Side-chain replacements in a nanobody designed against an Exiguobacterium permease

Target sequence: MISRFDLDKVIVAGTCAGIDDTYSHLDVIVPHRAVQYDYTVKEVEPLIKQSFIVDIPLAHYGNDFFTGTIATADRAVVMWKDYVELNEHGITIADTEAGAIAYICKKNGVECIIVKGISDFPTDERNTNPVDSNMEQINVYIANTPKVMNKIFDDYLIRFI

Starting nanobody sequence: QVQLQESGGGLVQAGGSLRLSCAASGSGAGIGRAGWYRQAPGKQRELLASISTGGFTNYADSVKDRFTISRDNAKNTVYLQINSLKPEDTAVYYCNSLRRRYYDTVVEYWGQGTQVTVSS

Co-folded model of the target and the binder:
């Protein structure tokens, strides 16, 4: 790491959970918006924290990639109720890191590009016990993570450097 | 281009069961939201069940106690288990999928159908 350089761009690459069900496993999304949310927020406050919303301009990179809104929270989306609520808010994908990084980049005047591949979707635990449902999602995540990362590195990163 | 192919139909006695499969193939062949429909001769095509990419399911009231939709994402395949079959279930069964494409477009893909015939 060369610590004497000023950063002018940060690229956040990795996996995510899918929320919008018109996408599939291994789809790569480059969000134009990053938000942060808290599942413990009382019903009188918005799920999405308005002061932490980051809009990411992408027009100069083209339009031949998927885009959308990524939502970041302190814990993974593993319950169908969380999936349903995020879907109702128009969220495309979810993770635990990118929205916080994008916010820090915004505060410091640093461009942040997010490139995420869908490794897994929240499973429907209504007809199974939640532990078995969480393990199924984790197993899919493990199997798909190398495929997502290869796809991102092979086909996407060069577009944003 | 994604292509869907149904299989698993056939002739079965009343009270029997079949497992229908819908396999996706072609370049970029992930399945998004999927559904199973049927169409009897002279009738409108009806939705039986749908399943989200993450496995969230919905059923028509007429079949919810007898039919089960499921998916295997590793095989890009959606299934419909159809139990306690009745002669009135005789129809061509179709699967479809809704899939996002570039430029914020959602496209609907349909299979060719598989015949289910229930004899008394």
């Amino acid at each position: 790491m060369i610590s004497r350089f000023d950063l002018d761009k940060v690229i956040v690459a990795g996996t995510c959970a899918g929320i919008d069900d018109t996408y599939s496993h291994l789809d790569v999304i480059v969000p134009h918006r990053a938000v942060q949310y808290d599942y413990t927020v009382k019903e009188v406050e918005p799920l999405i924290k308005q002061s932490f919303i980051v809009d990411i301009p992408l027009a100069h990179y083209g339009n031949d990639f998927f885009t959308g809104t990524i939502a970041t929270a302190d814990r993974a989306v593993v319950m169908w109720k969380d999936y349903v609520e995020l879907n109702e808010h128009g969220i495309t994908i979810a993770d635990t890191e990118a929205g916080a990084i994008a916010y820090i980049c915004k505060k410091n005047g640093v461009e942040c590009i997010i490139v995420k591949g869908i490794s897994d979707f929240p499973t429907d635990e209504r007809n199974t016990n939640p532990v078995d449902s969480n393990m199924e999602q984790i197993n899919v995540y493990i199997a798909n993570t190398p495929k997502v990362m290869n796809k991102i590195f092979d086909d996407y990163l060069i577009r944003f450097i | 281009q994604v292509q869907l192919q149904e299989s698993g139909g056939g002739l079965v006695q009343a009270g029997g069961s079949l497992r229908l499969s819908c396999a996706a193939s072609g370049s970029g062949a992930g399945i998004g939201r999927a559904g199973w429909y049927r169409q009897a001769p002279g009738k409108q095509r009806e939705l039986l069940a749908s399943i989200s990419t993450g496995g969230f399911t919905n059923y028509a009231d007429s079949v919810k106690d007898r039919f089960t939709i499921s998916r295997d994402n590793a095989k890009n395949t959606v299934y419909l288990q159809i139990n306690s079959l009745k002669p009135e279930d005789t129809a061509v069964y179709y699967c479809n999928s809704l899939r996002r494409r570039y430029y914020d477009t959602v496209v609907e893909y349909w299979g060719q159908g598989t015949q289910v015939t229930v004899s008394s």

The site centres on the target loop from Asp20 to His25 and the nearby strand residue Asp27. It also takes in target loops around Phe65 and Pro122 and the helical Trp80 and Tyr83. Numbering is sequential along each chain, not by an antibody scheme, and residues not marked as the target's are the binder's. All structures and binding effects are predicted from modelled interfaces, not measured. Each round modifies the working design, initially the starting sequence, and replacements carry forward only where stated.

Round 1 introduces p.Gly54Phe/p.Arg99Leu, and the binder is predicted to bind far less readily. No reliable pose emerges. Gly54 in CDR2 grazes target residues Phe121 to Asp124, where a ring may not fit, and leucine cannot make the salt bridge from Arg99 in CDR3 to target Asp27. Either replacement could be responsible.

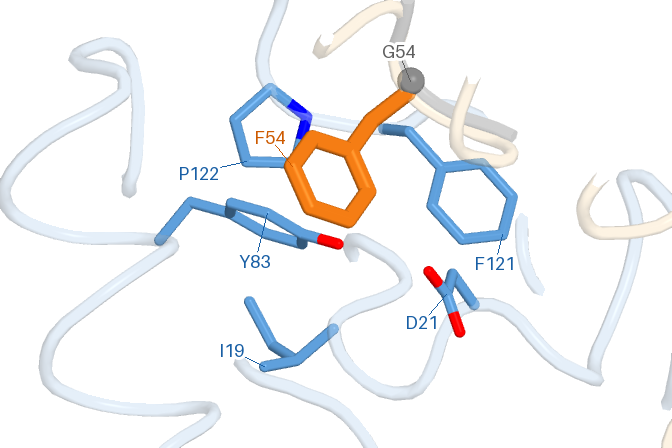
p.Gly54Phe laid onto the earlier design's pose near target Asp21, Phe121 and Pro122, with the old side chain gray, the new one orange and target residues blue. These views use one predicted model apiece and draw its polar contacts as dashes; the description keeps to bonds found in a majority of the models.

In round 2, p.Gly55Asn/p.Arg99Ile is expected to come out far behind the working design, again without a dependable pose. Gly55 in CDR2 only brushes target Asp124. Removing the charge that pairs with target Asp27 is common to both rounds, which suggests, without proving, that it matters.

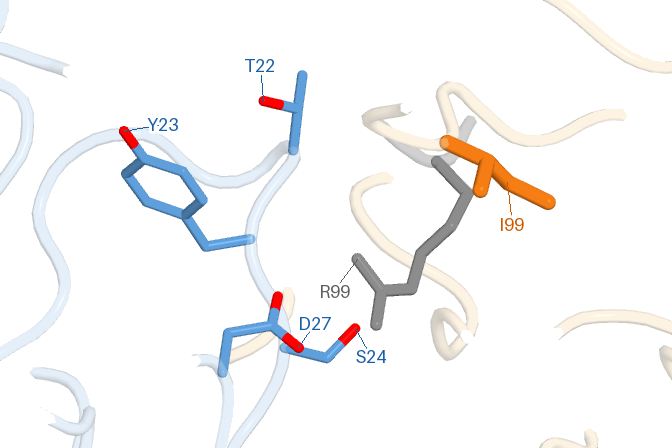
p.Arg99Ile beside target Thr22, Ser24 and Asp27.

With p.Ala29Val/p.Thr53Asn in round 3, predicted binding improves. Asn53 in CDR2 keeps threonine's hydrogen bonds to the backbone of target Asp21 and Tyr23 and its contact with target Phe121, while adding hydrogen bonds to that aspartate. Leu98 also settles against target Thr22. Position 29 in CDR1 makes no lasting contact, so the amide is the likelier, though unisolated, cause. Both replacements enter the working design.

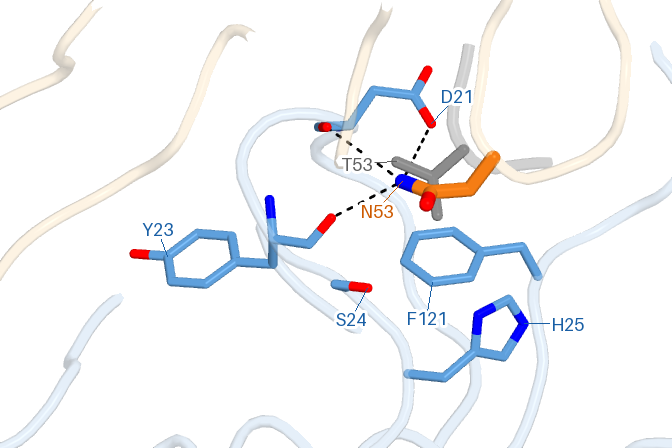
p.Thr53Asn beside target Asp21, Tyr23 and Phe121.

Round 4 brings p.Gly32Ser/p.Arg100Tyr, and modelled binding falls sharply, leaving no trustworthy pose. Arg100 in CDR3 forms a salt bridge with target Asp20, hydrogen-bonds to target Thr22 and Tyr23, and rests against target Phe66. Tyrosine cannot supply its charge, and serine may crowd the target loop that Gly32 in CDR1 skims.

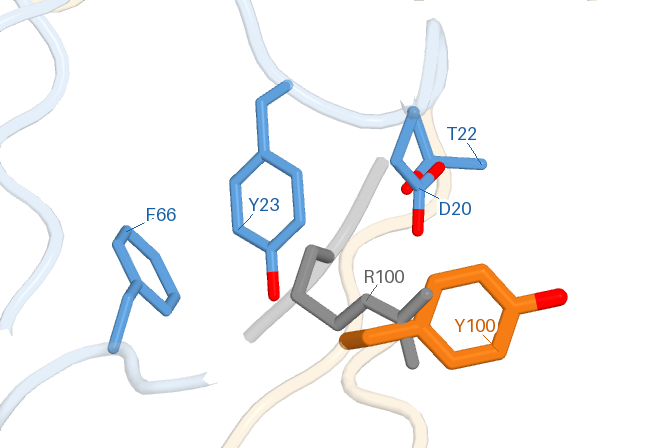
p.Arg100Tyr beside target Asp20, Thr22, Tyr23 and Phe66.

In round 5, p.Phe56Ile/p.Tyr102Pro should score about level with the working design. Ile56 in CDR2 retains phenylalanine's contacts with target Trp80, Tyr83, Thr123 and Asp124, but not target Pro122. Tyr102 in CDR3 covers target Asp64, Phe65 and Phe66, whereas proline reaches only the last. Neither ring appears essential.

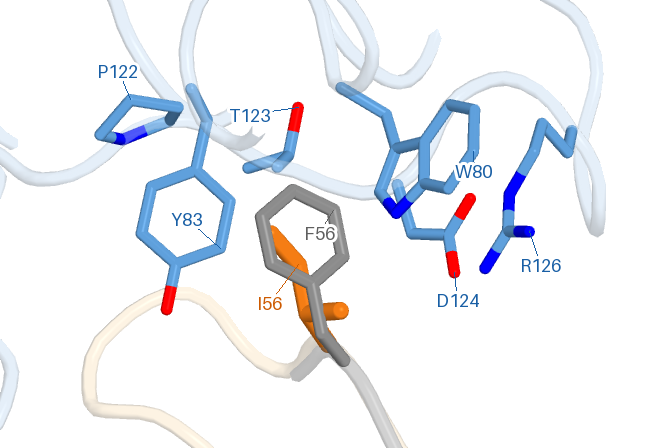
p.Phe56Ile beside target Trp80, Tyr83 and Pro122 to Asp124.

With p.Gly30Asn/p.Ser52Thr in round 6, predicted binding is about the same. Asn30 in CDR1 adds a hydrogen bond to the backbone of target His25, and Thr52 in CDR2 presses on target Asp21, which serine only grazes. Ile31 and Asn53 gain hydrogen bonds to target Ser24, while Leu98 leaves target Thr22. The added contacts bring no evident benefit.

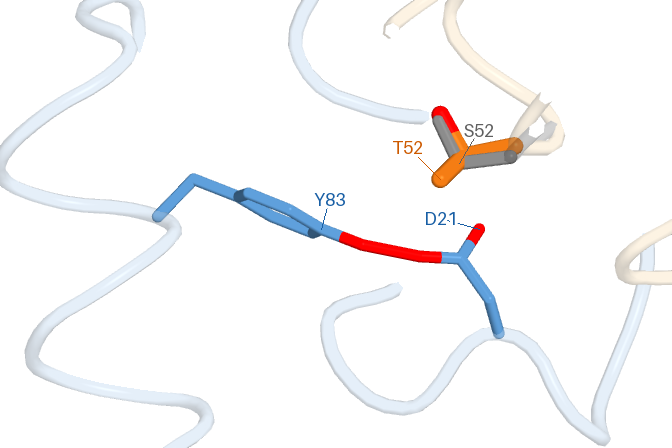
p.Ser52Thr beside target Asp21 and Tyr83.

Round 7 introduces p.Gly32Ala/p.Phe56Val, and the binder is expected to bind much as before. The new methyl group at position 32 meets target Thr22, so there is apparently some room here. The shorter Val56 keeps only target Trp80, suggesting that phenylalanine's wider coverage is dispensable or that alanine compensates.

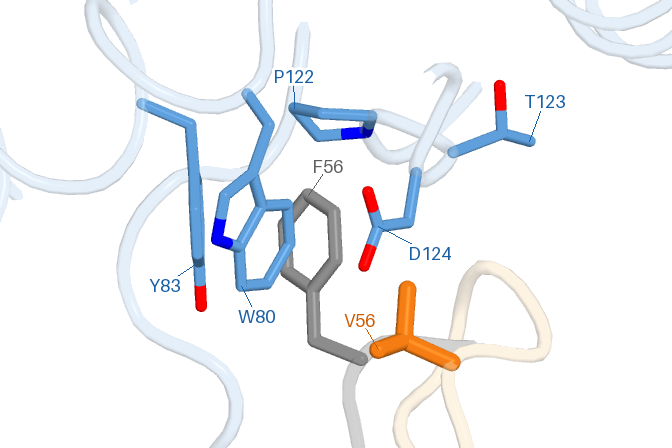
p.Phe56Val beside target Trp80, Tyr83 and Pro122 to Asp124.

In round 8, p.Gly30Ser/p.Arg100Phe is predicted to trail the working design by a wide margin and yields no convincing pose. Gly30 lies lightly against target Ser24, and the position accepts asparagine in round 6. Suspicion therefore falls on Phe100, which can neither pair with target Asp20 nor donate side-chain hydrogen bonds.

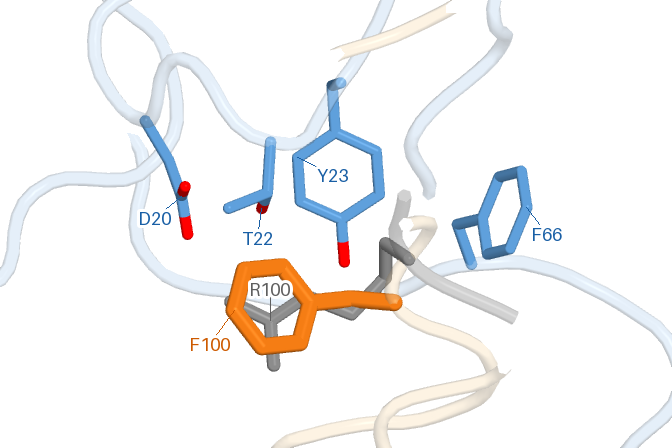
p.Arg100Phe beside target Asp20, Thr22, Tyr23 and Phe66.

With p.Ser52Leu/p.Phe56Ile in round 9, computed binding hardly changes. Leu52 makes fuller contact with target Asp21 than serine does, while Ile56 holds only target Trp80 and Asp124. Both positions seem to tolerate aliphatic side chains.

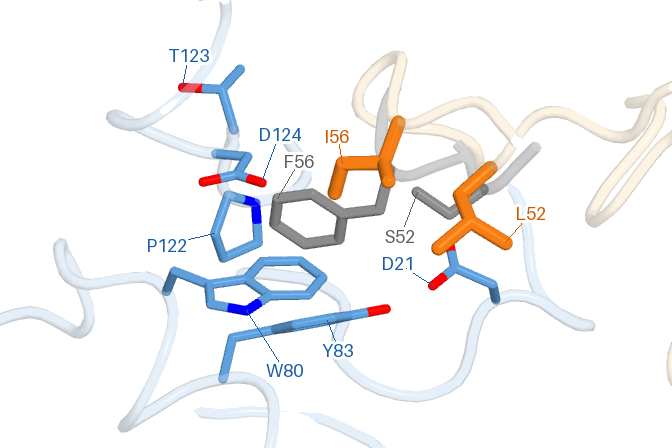
p.Phe56Ile and p.Ser52Leu beside target Asp21, Trp80, Tyr83 and Asp124.

Round 10 brings p.Phe56Tyr/p.Tyr103Phe, with predicted binding much as before. Tyr56 keeps most of phenylalanine's contacts and adds a hydrogen bond to the backbone of target Thr123. In CDR3, Phe103 rests on target Asn63 as tyrosine does. Neither hydroxyl group appears decisive.

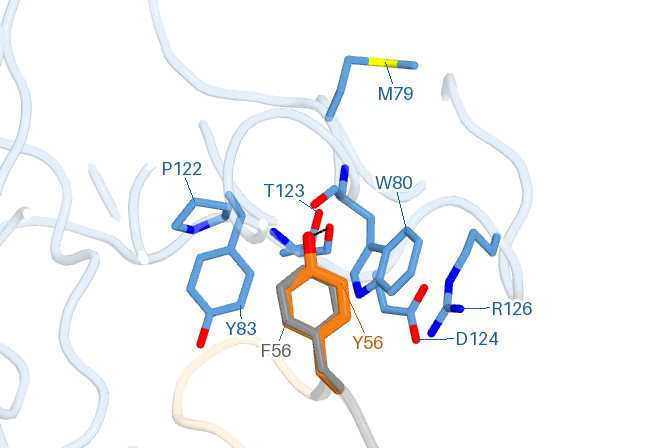
p.Phe56Tyr beside target Trp80, Tyr83, Thr123 and Asp124.

In round 11, p.Ser52Asp/p.Arg101Gln is expected to come out behind the working design. Asp52 sets a negative charge close to target Asp21, and Phe56 loses target Tyr83 and Thr123, although Tyr103 gains a hydrogen bond to target Asn63. Position 101 in CDR3 only brushes target Phe66 with either side chain, so repulsion between the aspartates is the more plausible cause.

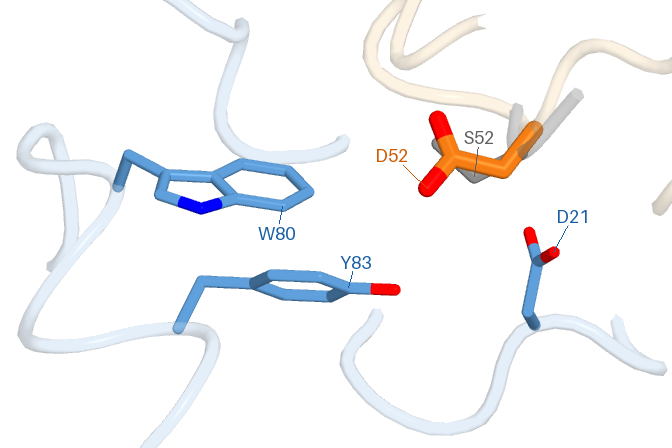
p.Ser52Asp beside target Asp21, Trp80 and Tyr83.

With p.Tyr102Asn/p.Tyr103Pro in round 12, modelled binding stays about the same. The tyrosines' packing along target Asn63 to Phe66 dwindles to glancing contacts, Asn102 with target Phe66 and Pro103 with target Asn63. The contacts do not explain why this costs so little.

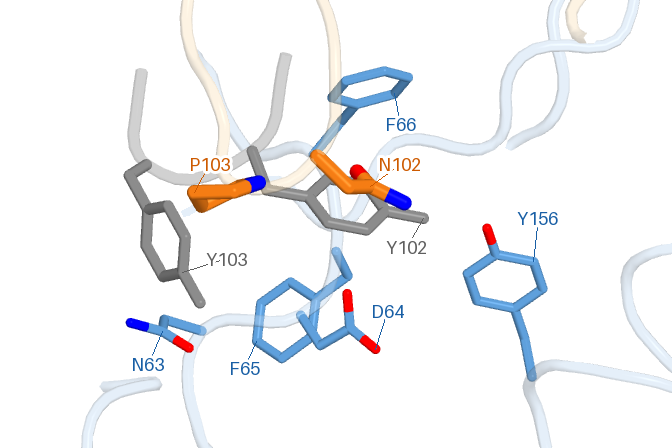
p.Tyr102Asn and p.Tyr103Pro beside target Asn63 to Phe66.

Round 13 introduces p.Ser52Tyr/p.Tyr103Leu, and predicted binding is essentially unchanged. Tyr52 extends beyond serine's reach to lie against target Asp21, Trp80 and Tyr83, and Leu103 preserves the contact with target Asn63. Position 52 thus seems more sensitive to charge than to size.

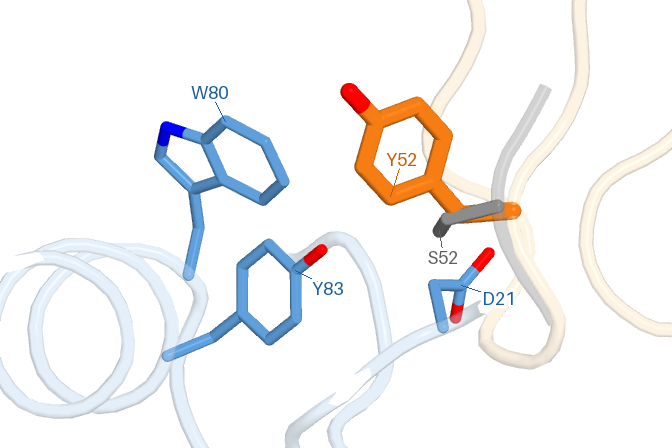
p.Ser52Tyr beside target Asp21, Trp80 and Tyr83.

In round 14, p.Arg99Pro/p.Tyr102Ile is predicted to fall far behind the working design, with no reliable pose. Proline cannot make arginine's salt bridge to target Asp27 or its hydrogen bond to the backbone of target Thr22, and it may distort CDR3. Position 102, facing target Asp64 to Phe66, has already tolerated losing its ring, so Pro99 is the stronger suspect.

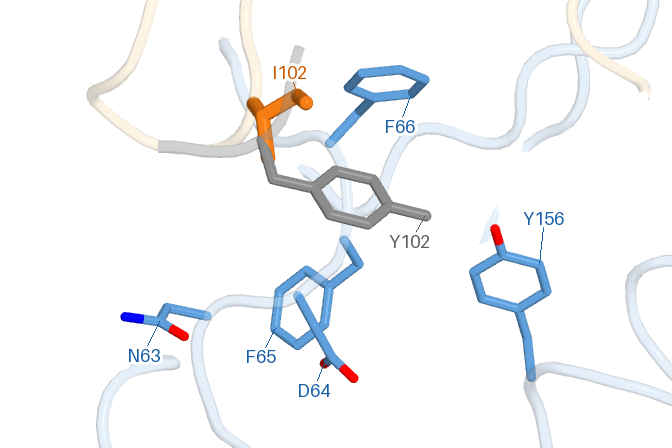
p.Tyr102Ile beside target Asn63 to Phe66.

With p.Gly32Ser/p.Asn53Asp in round 15, computed binding is far worse and the pose is uncertain. Aspartate exchanges the hydrogen-bond-donating amide of Asn53 for a negative charge that probably repels target Asp21. Ser32 also features in the large drop of round 4, however, so the blame cannot be assigned.

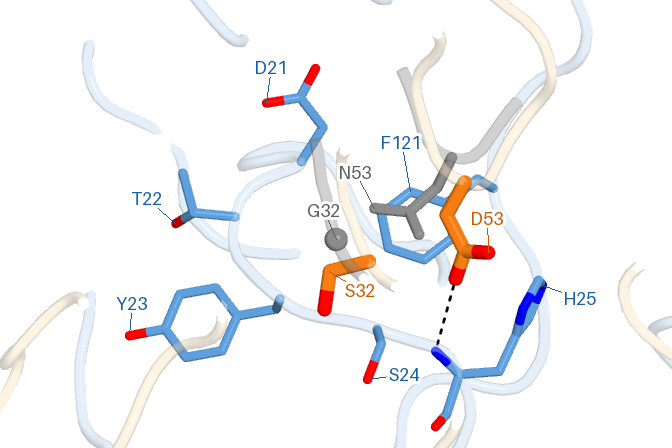
p.Asn53Asp and p.Gly32Ser beside target Asp21 to His25 and Phe121.

Round 16 brings p.Gly32Asp/p.Gly55Leu, and the binder is expected to bind far less readily, with no credible pose. Asp32 would put bulk and negative charge where glycine skims target Asp21, Tyr23 and Ser24. Leu55, near target Asp124, may also strain a turn that relies on glycine's flexibility.

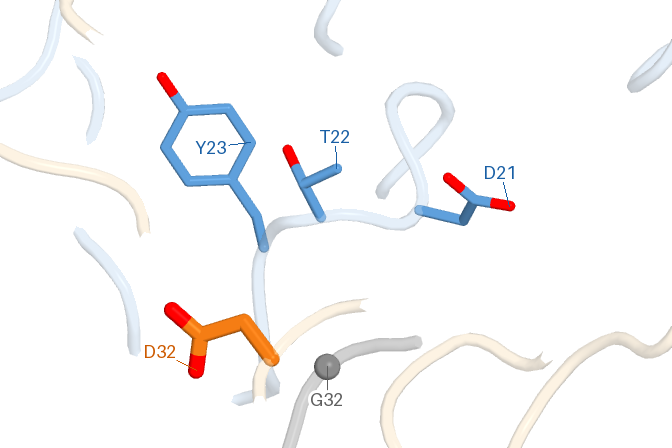
p.Gly32Asp beside target Asp21, Thr22 and Tyr23.

In round 17, p.Phe56Ile/p.Tyr102Asn is predicted to come out ahead of the working design. Ile56 keeps all of phenylalanine's contacts, from target Trp80 and Tyr83 to target Pro122 through Asp124. Asn102 only grazes the target, but Tyr103 now lies against target Phe65 and bonds with it backbone to backbone, and Arg99 gains contact with target Ser24. The smaller residue may let CDR3 settle closer. Each replacement is neutral in other pairings, so neither earns the credit alone, and both are retained.

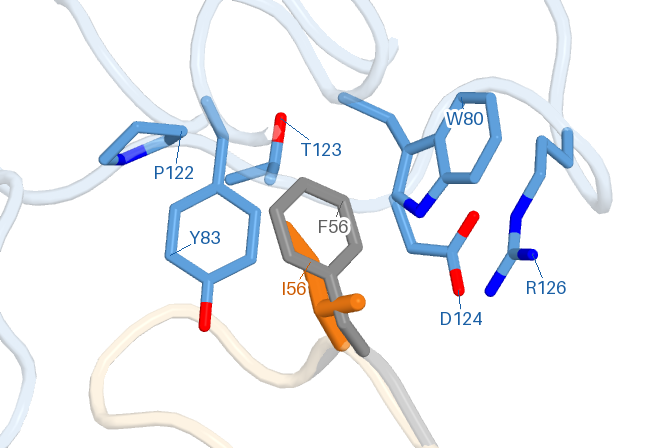
p.Phe56Ile beside target Trp80, Tyr83 and Pro122 to Asp124.

The best design overall carries p.Ala29Val/p.Thr53Asn/p.Phe56Ile/p.Tyr102Asn. It is predicted to bind far better than the starting nanobody, through a confidently modelled interface.

Final sequence: QVQLQESGGGLVQAGGSLRLSCAASGSGVGIGRAGWYRQAPGKQRELLASISNGGITNYADSVKDRFTISRDNAKNTVYLQINSLKPEDTAVYYCNSLRRRNYDTVVEYWGQGTQVTVSS

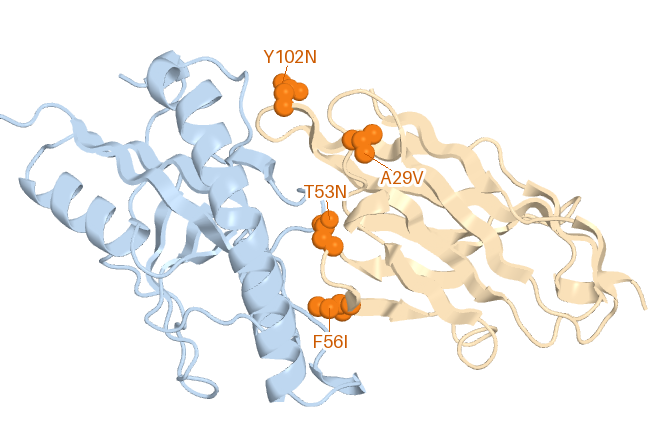
The whole final complex, with the target pale blue, the binder pale orange and side chains that differ from the start as orange spheres.

The predictions favor a binder that meets this acidic site with positive charges and hydrogen-bond donors. Arg99 pairs with target Asp27 and Arg100 with target Asp20, while Asn53 and the backbone of Arg33 engage target Asp21. Position 56 suits a hydrophobic or aromatic side chain against target Trp80. In the best design, a small polar residue at 102 accompanies backbone pairing of Tyr103 with target Phe65 and Thr67, and Val106 rests on target Thr22. Position 52 accepts uncharged side chains of varied size.

The predictions disfavor losing either CDR3 arginine at 99 or 100, placing aspartate near target Asp21 at 32, 52 or 53, and enlarging position 32 beyond alanine. Gly54 and Gly55 are best left alone, although the evidence there is weaker, and every one of these preferences rests on paired replacements.